A methionine on one of the target's helices lies at the centre of this site, with both helices of the starting binder leaning against it. The target is an SCP2 domain-containing protein from an unclassified Marinomonas, and the binder is a 94-residue minibinder. All structures and outcomes here are computed, and none is confirmed by experiment.

Target sequence: MSNSKQVFDSMVERFDAEEADDMEAVFQFELDDADDYHIAINEGACTLAEGEHDDATVTLSMDLETLKDIMSGELDGMAAFMQGKIKADGDIMLATKLNQIFPQ

Starting binder: SSSSREKKYLKRFENFAESIDINKKLLKLAFEEEDENLRIMVEEVSDTLDIVDEIVEEYGEESEDIRDIYEENEDELEDLKDLVREIEEELENQ

Folding the sequences together gives this model.
Amino acid sequence: MSNSKQVFDSMVERFDAEEADDMEAVFQFELDDADDYHIAINEGACTLAEGEHDDATVTLSMDLETLKDIMSGELDGMAAFMQGKIKADGDIMLATKLNQIFPQ
Amino acid sequence: SSSSREKKYLKRFENFAESIDINKKLLKLAFEEEDENLRIMVEEVSDTLDIVDEIVEEYGEESEDIRDIYEENEDELEDLKDLVREIEEELENQ
């Protein structure tokens, strides 16, 4: 079972529907060293799927270590962006909200 | 150790260089609004600027890619350093 799958399953389990209740977005995660996933958010619900989404709002590129550090709370998403550990394409400001939408 | 580490630093440098303008805007906004996270943001950007200097010093003679990114962004990196320095001075006076 993919190590990234476990991280994404945990993210979805912790999804903050109230923080995201007005959000309509598709987060495409491109990992340097693991399988890619995307999370679609609509009306306070989210859906995880493996692979590439046709209509991503933002594409977030990082290595798996960075993703794990963010989701464990050891690294803030805004800090990761400021450090150059995340490349964001599209609606870049969504990258700074990762820890709010997917809290530890 | 050397090839994999260099590749990671190159990617991190590229990402940071593409984000200089956004980071400047975020720092300026945080400074103007007296955002409580300003100290942490300034520290993160300052530390990354130090890492960029180390990358250029260590790999700049051997890596055309690192030299090219640095030369393309040298003025913007210096502007960001100046902004960081200005904010750090203001925080010391508080």
């Amino acid at each position: 079972m993919s190590n990234s799958k476990q991280v994404f399953d945990s993210m979805v389990e912790r999804f903050d529907a109230e923080e995201a209740d007005d959000m309509e977005a598709v987060f495409q995660f491109e990992l340097d060293d693991a399988d890619d996933y995307h999370i679609a958010i609509n009306e306070g619900a989210c859906t995880l799927a493996e692979g590439e989404h046709d209509d991503a709002t933002v594409t977030l590129s990082m290595d798996l270590e960075t993703l794990k550090d963010i989701m464990s709370g050891e690294l803030d998403g805004m800090a990761a962006f400021m450090q150059g550990k995340i490349k964001a394409d599209g609606d870049i400001m969504l990258a700074t909200k990762l820890n709010q939408i997917f809290p530890q | 150790s050397s090839s994999s580490r260099e590749k990671k630093y190159l990617k991190r440098f590229e990402n940071f260089a593409e984000s200089i303008d956004i980071n400047k805007k975020l720092l300026k906004l945080a400074f103007e609004e007296e955002d409580e996270n300003l100290r942490i943001m300034v520290e993160e950007v300052s530390d990354t600027l130090d890492i960029v200097d180390e990358i250029v010093e260590e790999y700049g003679e051997e890596s055309e890619d690192i030299r090219d990114i640095y030369e393309e962004n040298e003025d913007e990196l210096e502007d960001l350093k100046d902004l960081v320095r200005e904010i750090e001075e203001e925080l010391e006076n508080q």

That methionine is M82, and its neighbours M78, A79, F81, I92 and M93 form a nonpolar patch edged by Q83, K85 and K87. Mutated positions always belong to the binder, and the residues they contact belong to the target. Each mutant is built on the running best, initially the starting design, and compared with it.

What do K11N, N15Y, M41V and V45Y do together? They bring a large predicted loss. K11 formed a salt bridge with D32, N15 hydrogen-bonded to the G84 backbone, and M41 and V45 touched M82. The mutant has no reliable placement, so the responsible change is unclear.

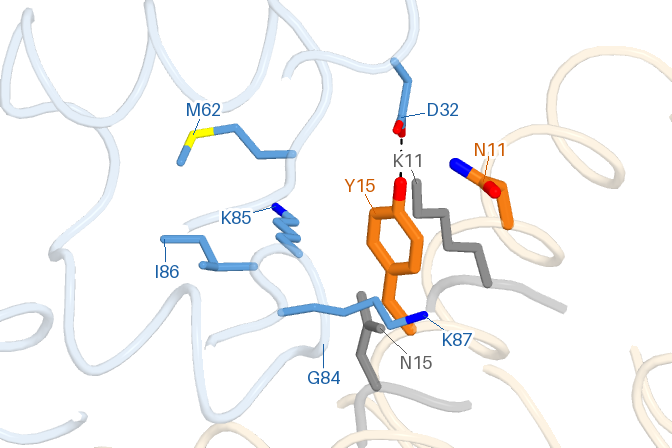
N15Y and K11N near target D32, G84 and K87, with old side chains gray, new ones orange and target residues blue. These views use one predicted model apiece and draw its polar contacts as dashes; the text follows the consensus of the predictions, so the two can differ.

How does N23H fare alone? It ranks far worse. N23, in helix 1, rested against M82, and a bulkier histidine ring may not fit there, though the new contacts are uncertain.

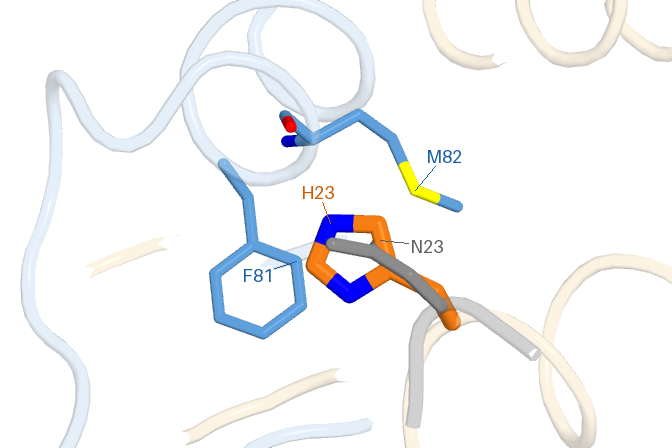
N23H beside target F81 and M82.

What about K11Q, F16V, N23Q and T48E? The modelled interaction gets much weaker, with no dependable docking. The mutations remove the charge paired with D32, resize side chains touching M82 and put an acid beside Q83.

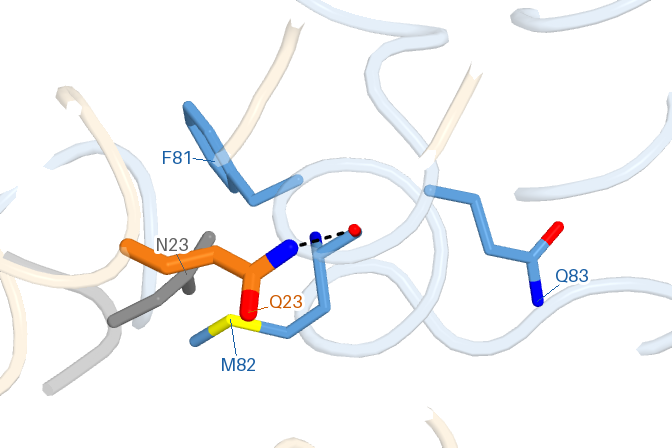
N23Q near target F81, M82 and Q83.

Where do R12W, E18I, N23K and L26Y leave the design? It comes out far behind in the prediction. R12 hydrogen-bonded to the Q83 backbone, and E18 only grazed K87. Larger residues at 23 and 26 might crowd M82, but the complex is too uncertain to tell.

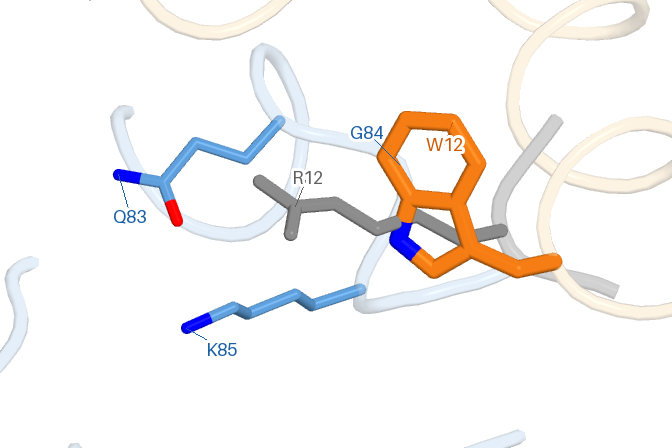
R12W, overlaid on the earlier pose, near target Q83, G84 and K85.

What follows from K11L, N15D, F16G and E44F? The predicted loss is large, and the binder finds no clear position. Glycine removes the ring that touched M82 and may loosen helix 1, while phenylalanine cannot reproduce the hydrogen bond from E44 to Q83.

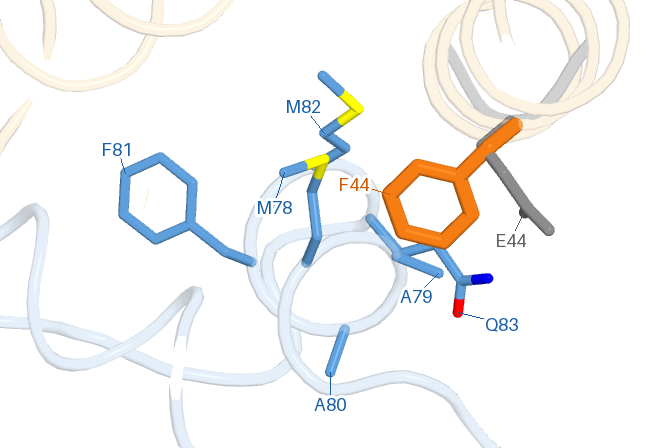
E44F, overlaid on the earlier pose, near target A79, M82 and Q83.

How do K8N, F16D, N23M and E44S compare? This mutant ranks far worse, without a trustworthy pose. It gives up the charge with which K8 paired with D63 and E65, and puts an acid where F16 met the nonpolar M82.

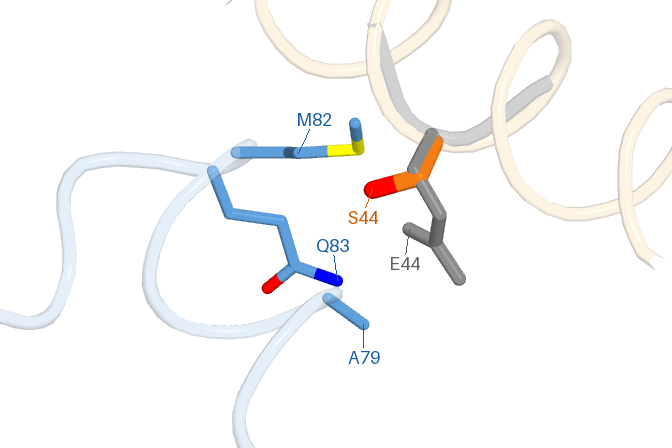
E44S, overlaid on the earlier pose, near target A79, M82 and Q83.

What happens with K8N, R12Q, F16Y and E44D? The modelled interaction gets much weaker, and its geometry is unresolved. The K8 charge is gone, and shorter side chains at 12 and 44 may fail to reach Q83.

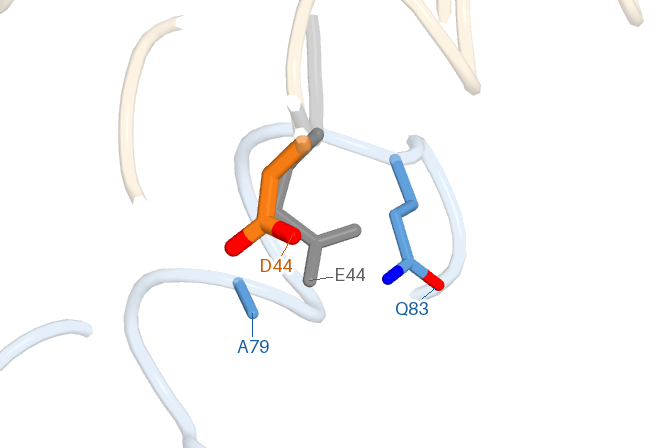
E44D, overlaid on the earlier pose, near target A79 and Q83.

What is the effect of R12V, E18R, S19N and M41I? The design falls far behind in the prediction, with no settled placement. Arginine brings like charge toward K87, asparagine adds bulk by F81, and isoleucine stiffens the side chain touching M78 and M82. Any could contribute.

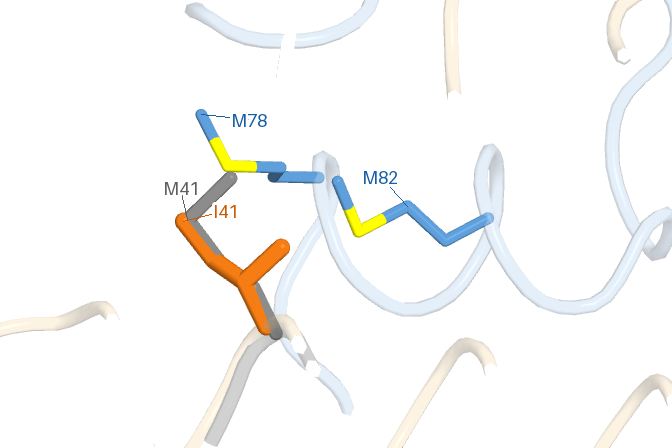
M41I, overlaid on the earlier pose, near target M78 and M82.

What does L26V do alone? It gives a large predicted gain and becomes the running best. L26, in helix 1, touched M82 and M93, whereas V26 meets F81, I92 and M93 as the binder shifts. N23 gains a hydrogen bond to the M82 backbone, while the K8–E65 salt bridge and the R12–Q83 hydrogen bond disappear. The shorter side chain probably lets the helix settle better onto the nonpolar patch.

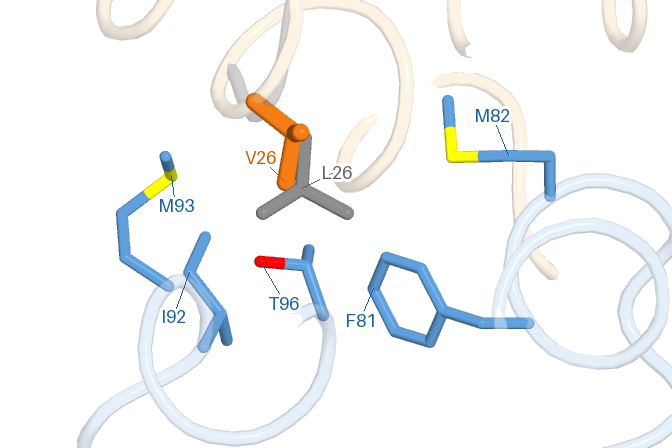
L26V, with the old binder overlaid on the new pose, near target F81, M82, I92 and M93.

With V26 in place, how does T48V fare? It ranks far worse. In helix 2, valine makes fuller contact with Q83 than threonine did, but binder K25 leaves I92 and binder N37 loses its hydrogen bond to Q100. Those distant losses may outweigh the local contact.

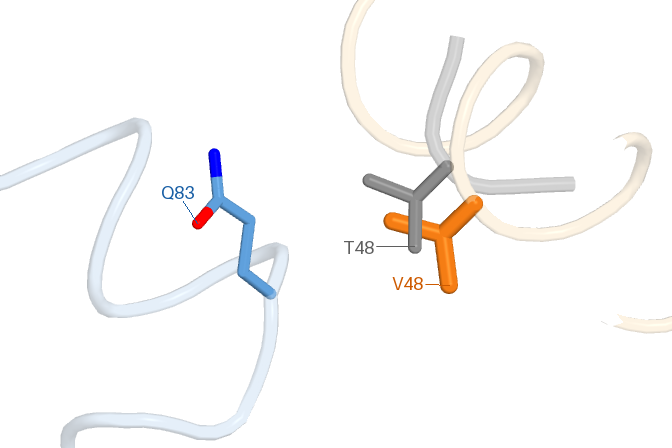
T48V beside target Q83.

And what about M41L alone? The modelled interaction gets much weaker, and no reliable pose remains. M41, in helix 2, lay against M78, M82 and T96. Leucine is similarly nonpolar, and the contacts do not explain the drop.

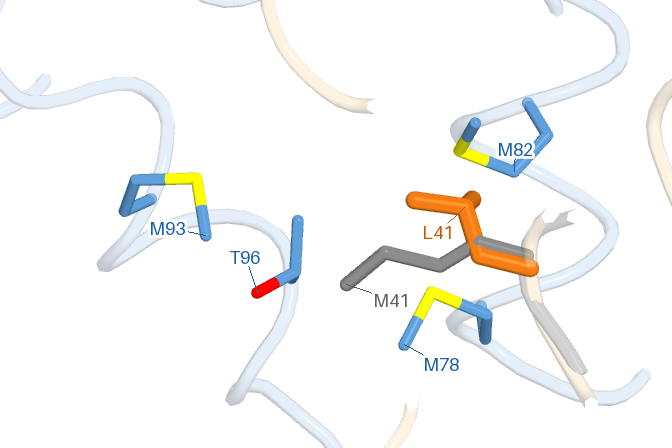
M41L, overlaid on the earlier pose, near target M78, M82 and T96.

What comes of N23D, A30I, M41P and V45A? A large predicted loss results, with the docking uncertain. Aspartate cannot donate N23's hydrogen bond, isoleucine adds bulk near M93, proline probably distorts helix 2, and alanine offers M82 less surface.

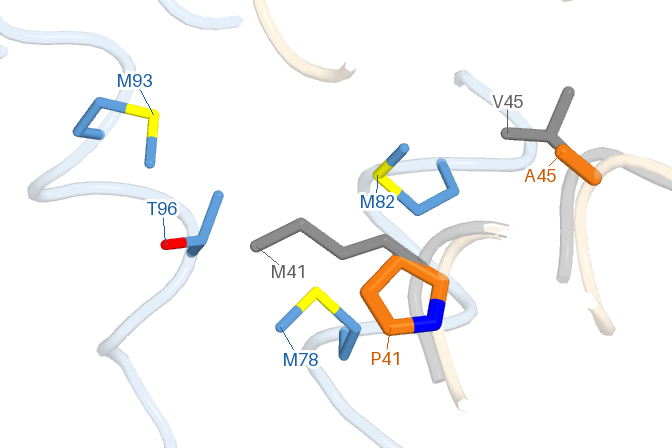
M41P and V45A, overlaid on the earlier pose, near target M78, M82 and T96.

How do I22L, N23L, K25E and L27I perform? They come out far behind in the prediction. L22 keeps the contacts with F81 and I92, but L23 touches F81 and M82 without the backbone hydrogen bond. Positions 25 and 27 let go of I92 and M82 respectively, and binder V26 loses F81 and M93. Helix 1 seems less well seated, despite new contacts from binder N15.

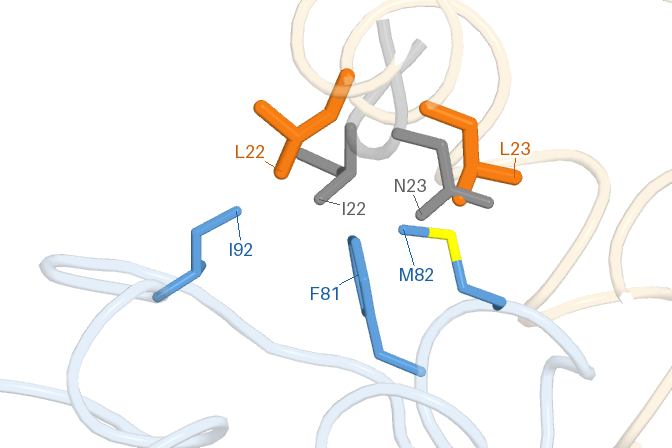
I22L and N23L near target F81, M82 and I92.

Where do N23F, L29I, M41N and E44F land? The mutant ranks far worse and has no convincing placement. It removes the hydrogen-bonding amide at 23, reshapes the contact with M93, and brings a polar group and a bulky ring toward M82 from helix 2.

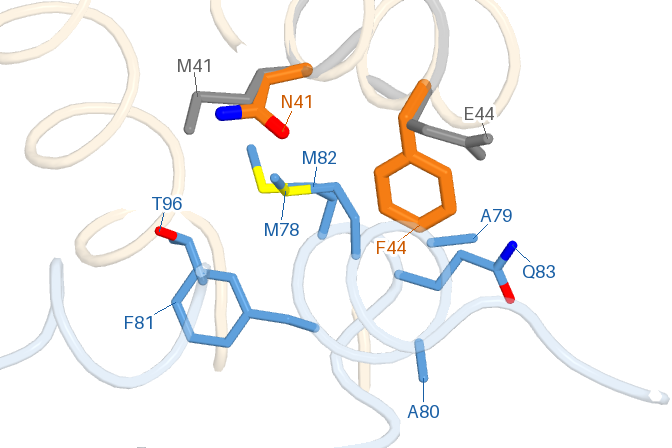
E44F and M41N, overlaid on the earlier pose, near target M78, A79 and M82.

What do V26I, L29N, M41F and E44F yield? The predicted loss is large, with the new contacts unknown. Larger side chains at 26, 41 and 44 may overfill the interface, while asparagine is a poor chemical match for M93.

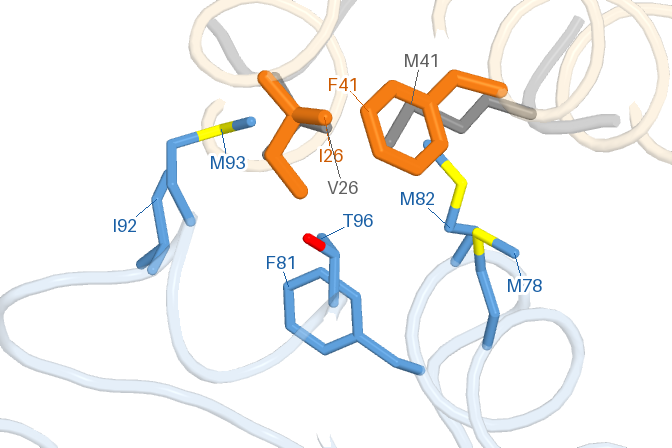
V26I and M41F near target M78, F81, M82 and I92.

How does the design respond to F16H, K25E, L29I and E44P? The modelled interaction gets much weaker, leaving the pose in doubt. All replace residues that touched the target, at Q83, I92, M93, A79 or M82, and proline may also kink helix 2.

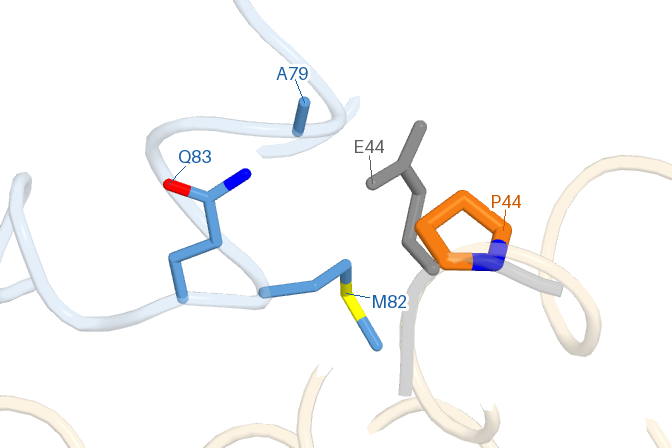
E44P, overlaid on the earlier pose, near target A79, M82 and Q83.

What about N15D, S19A, I22T and E44L? This mutant ranks better and becomes the running best. D15 keeps the G84 contact and adds a salt bridge with K87. L44 adds M78 to the A79 and M82 contacts of glutamate. T22 still meets F81 and I92, A19 only brushes G84, and binder V26 now reaches M82. Charge pairing and wider nonpolar contact plausibly help, though neither is isolated.

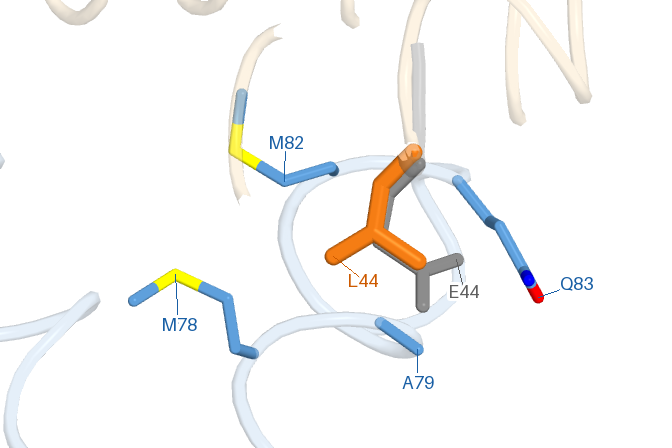
E44L near target M78, A79, M82 and Q83.

What do F16M, E34G, M41L and T48V do on this background? They come out ahead in the prediction and are kept. M16 stays against Q83 without F16's backbone hydrogen bond, and loop position 34 has no steady contact before or after. L41 retains M78, M82 and T96, V48 now lies against M82 and Q83, and binder I40 gains M78. M41L and T48V each ranked far worse alone, so their effect appears to depend on the surrounding residues.

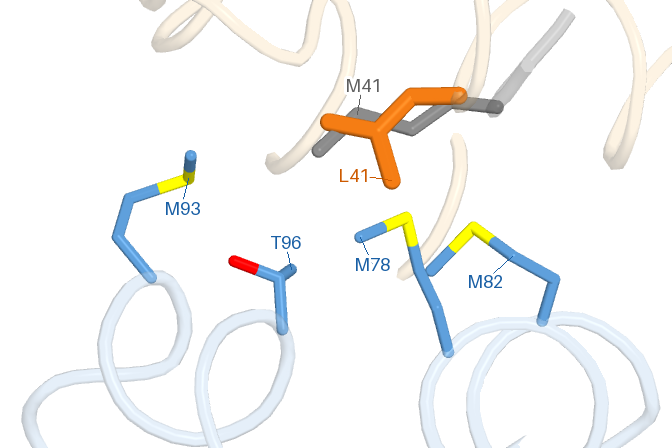
M41L near target M78, M82, M93 and T96.

This last mutant is the best overall and ranks far better than the start, with a confidently predicted interface. It carries N15D, F16M, S19A, I22T, L26V, E34G, M41L, E44L and T48V.

Final binder: SSSSREKKYLKRFEDMAEAIDTNKKVLKLAFEEGDENLRILVELVSDVLDIVDEIVEEYGEESEDIRDIYEENEDELEDLKDLVREIEEELENQ

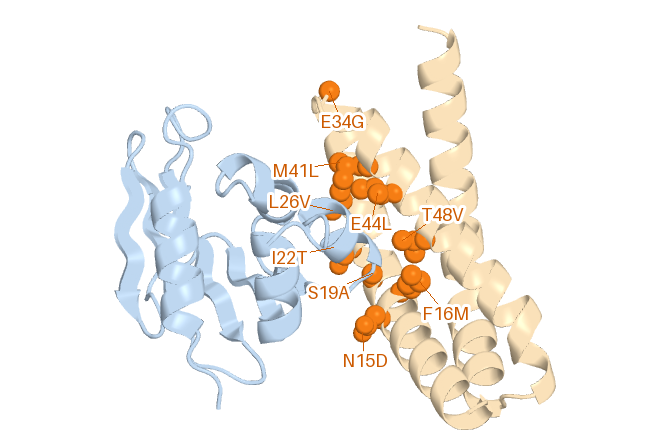
The final complex, with the target pale blue, the binder pale orange and side chains that differ from the start as orange spheres.

The predictions favor aliphatic side chains over the target's nonpolar patch. On binder helix 1, a compact V26, the only gain traced to a single mutation, meets F81, M82, I92 and M93, supported by T22, K25 and L29. On helix 2, I40, L41, L44, V45 and V48 together cover M78, A79 and M82.

Polar partners complete the modelled interface. Binder N23 hydrogen-bonds to the M82 backbone, and every mutant replacing it ranked far worse. At the rim, binder D15 and E18 pair with target K87, binder D35 pairs with K97, and binder N37 hydrogen-bonds to Q100.

The predictions argue against replacing N23, enlarging position 26, or placing aromatic rings or proline at 41 and 44, although most of that evidence comes from combined mutations. Even a conservative swap near M82 is best judged alongside its neighbours.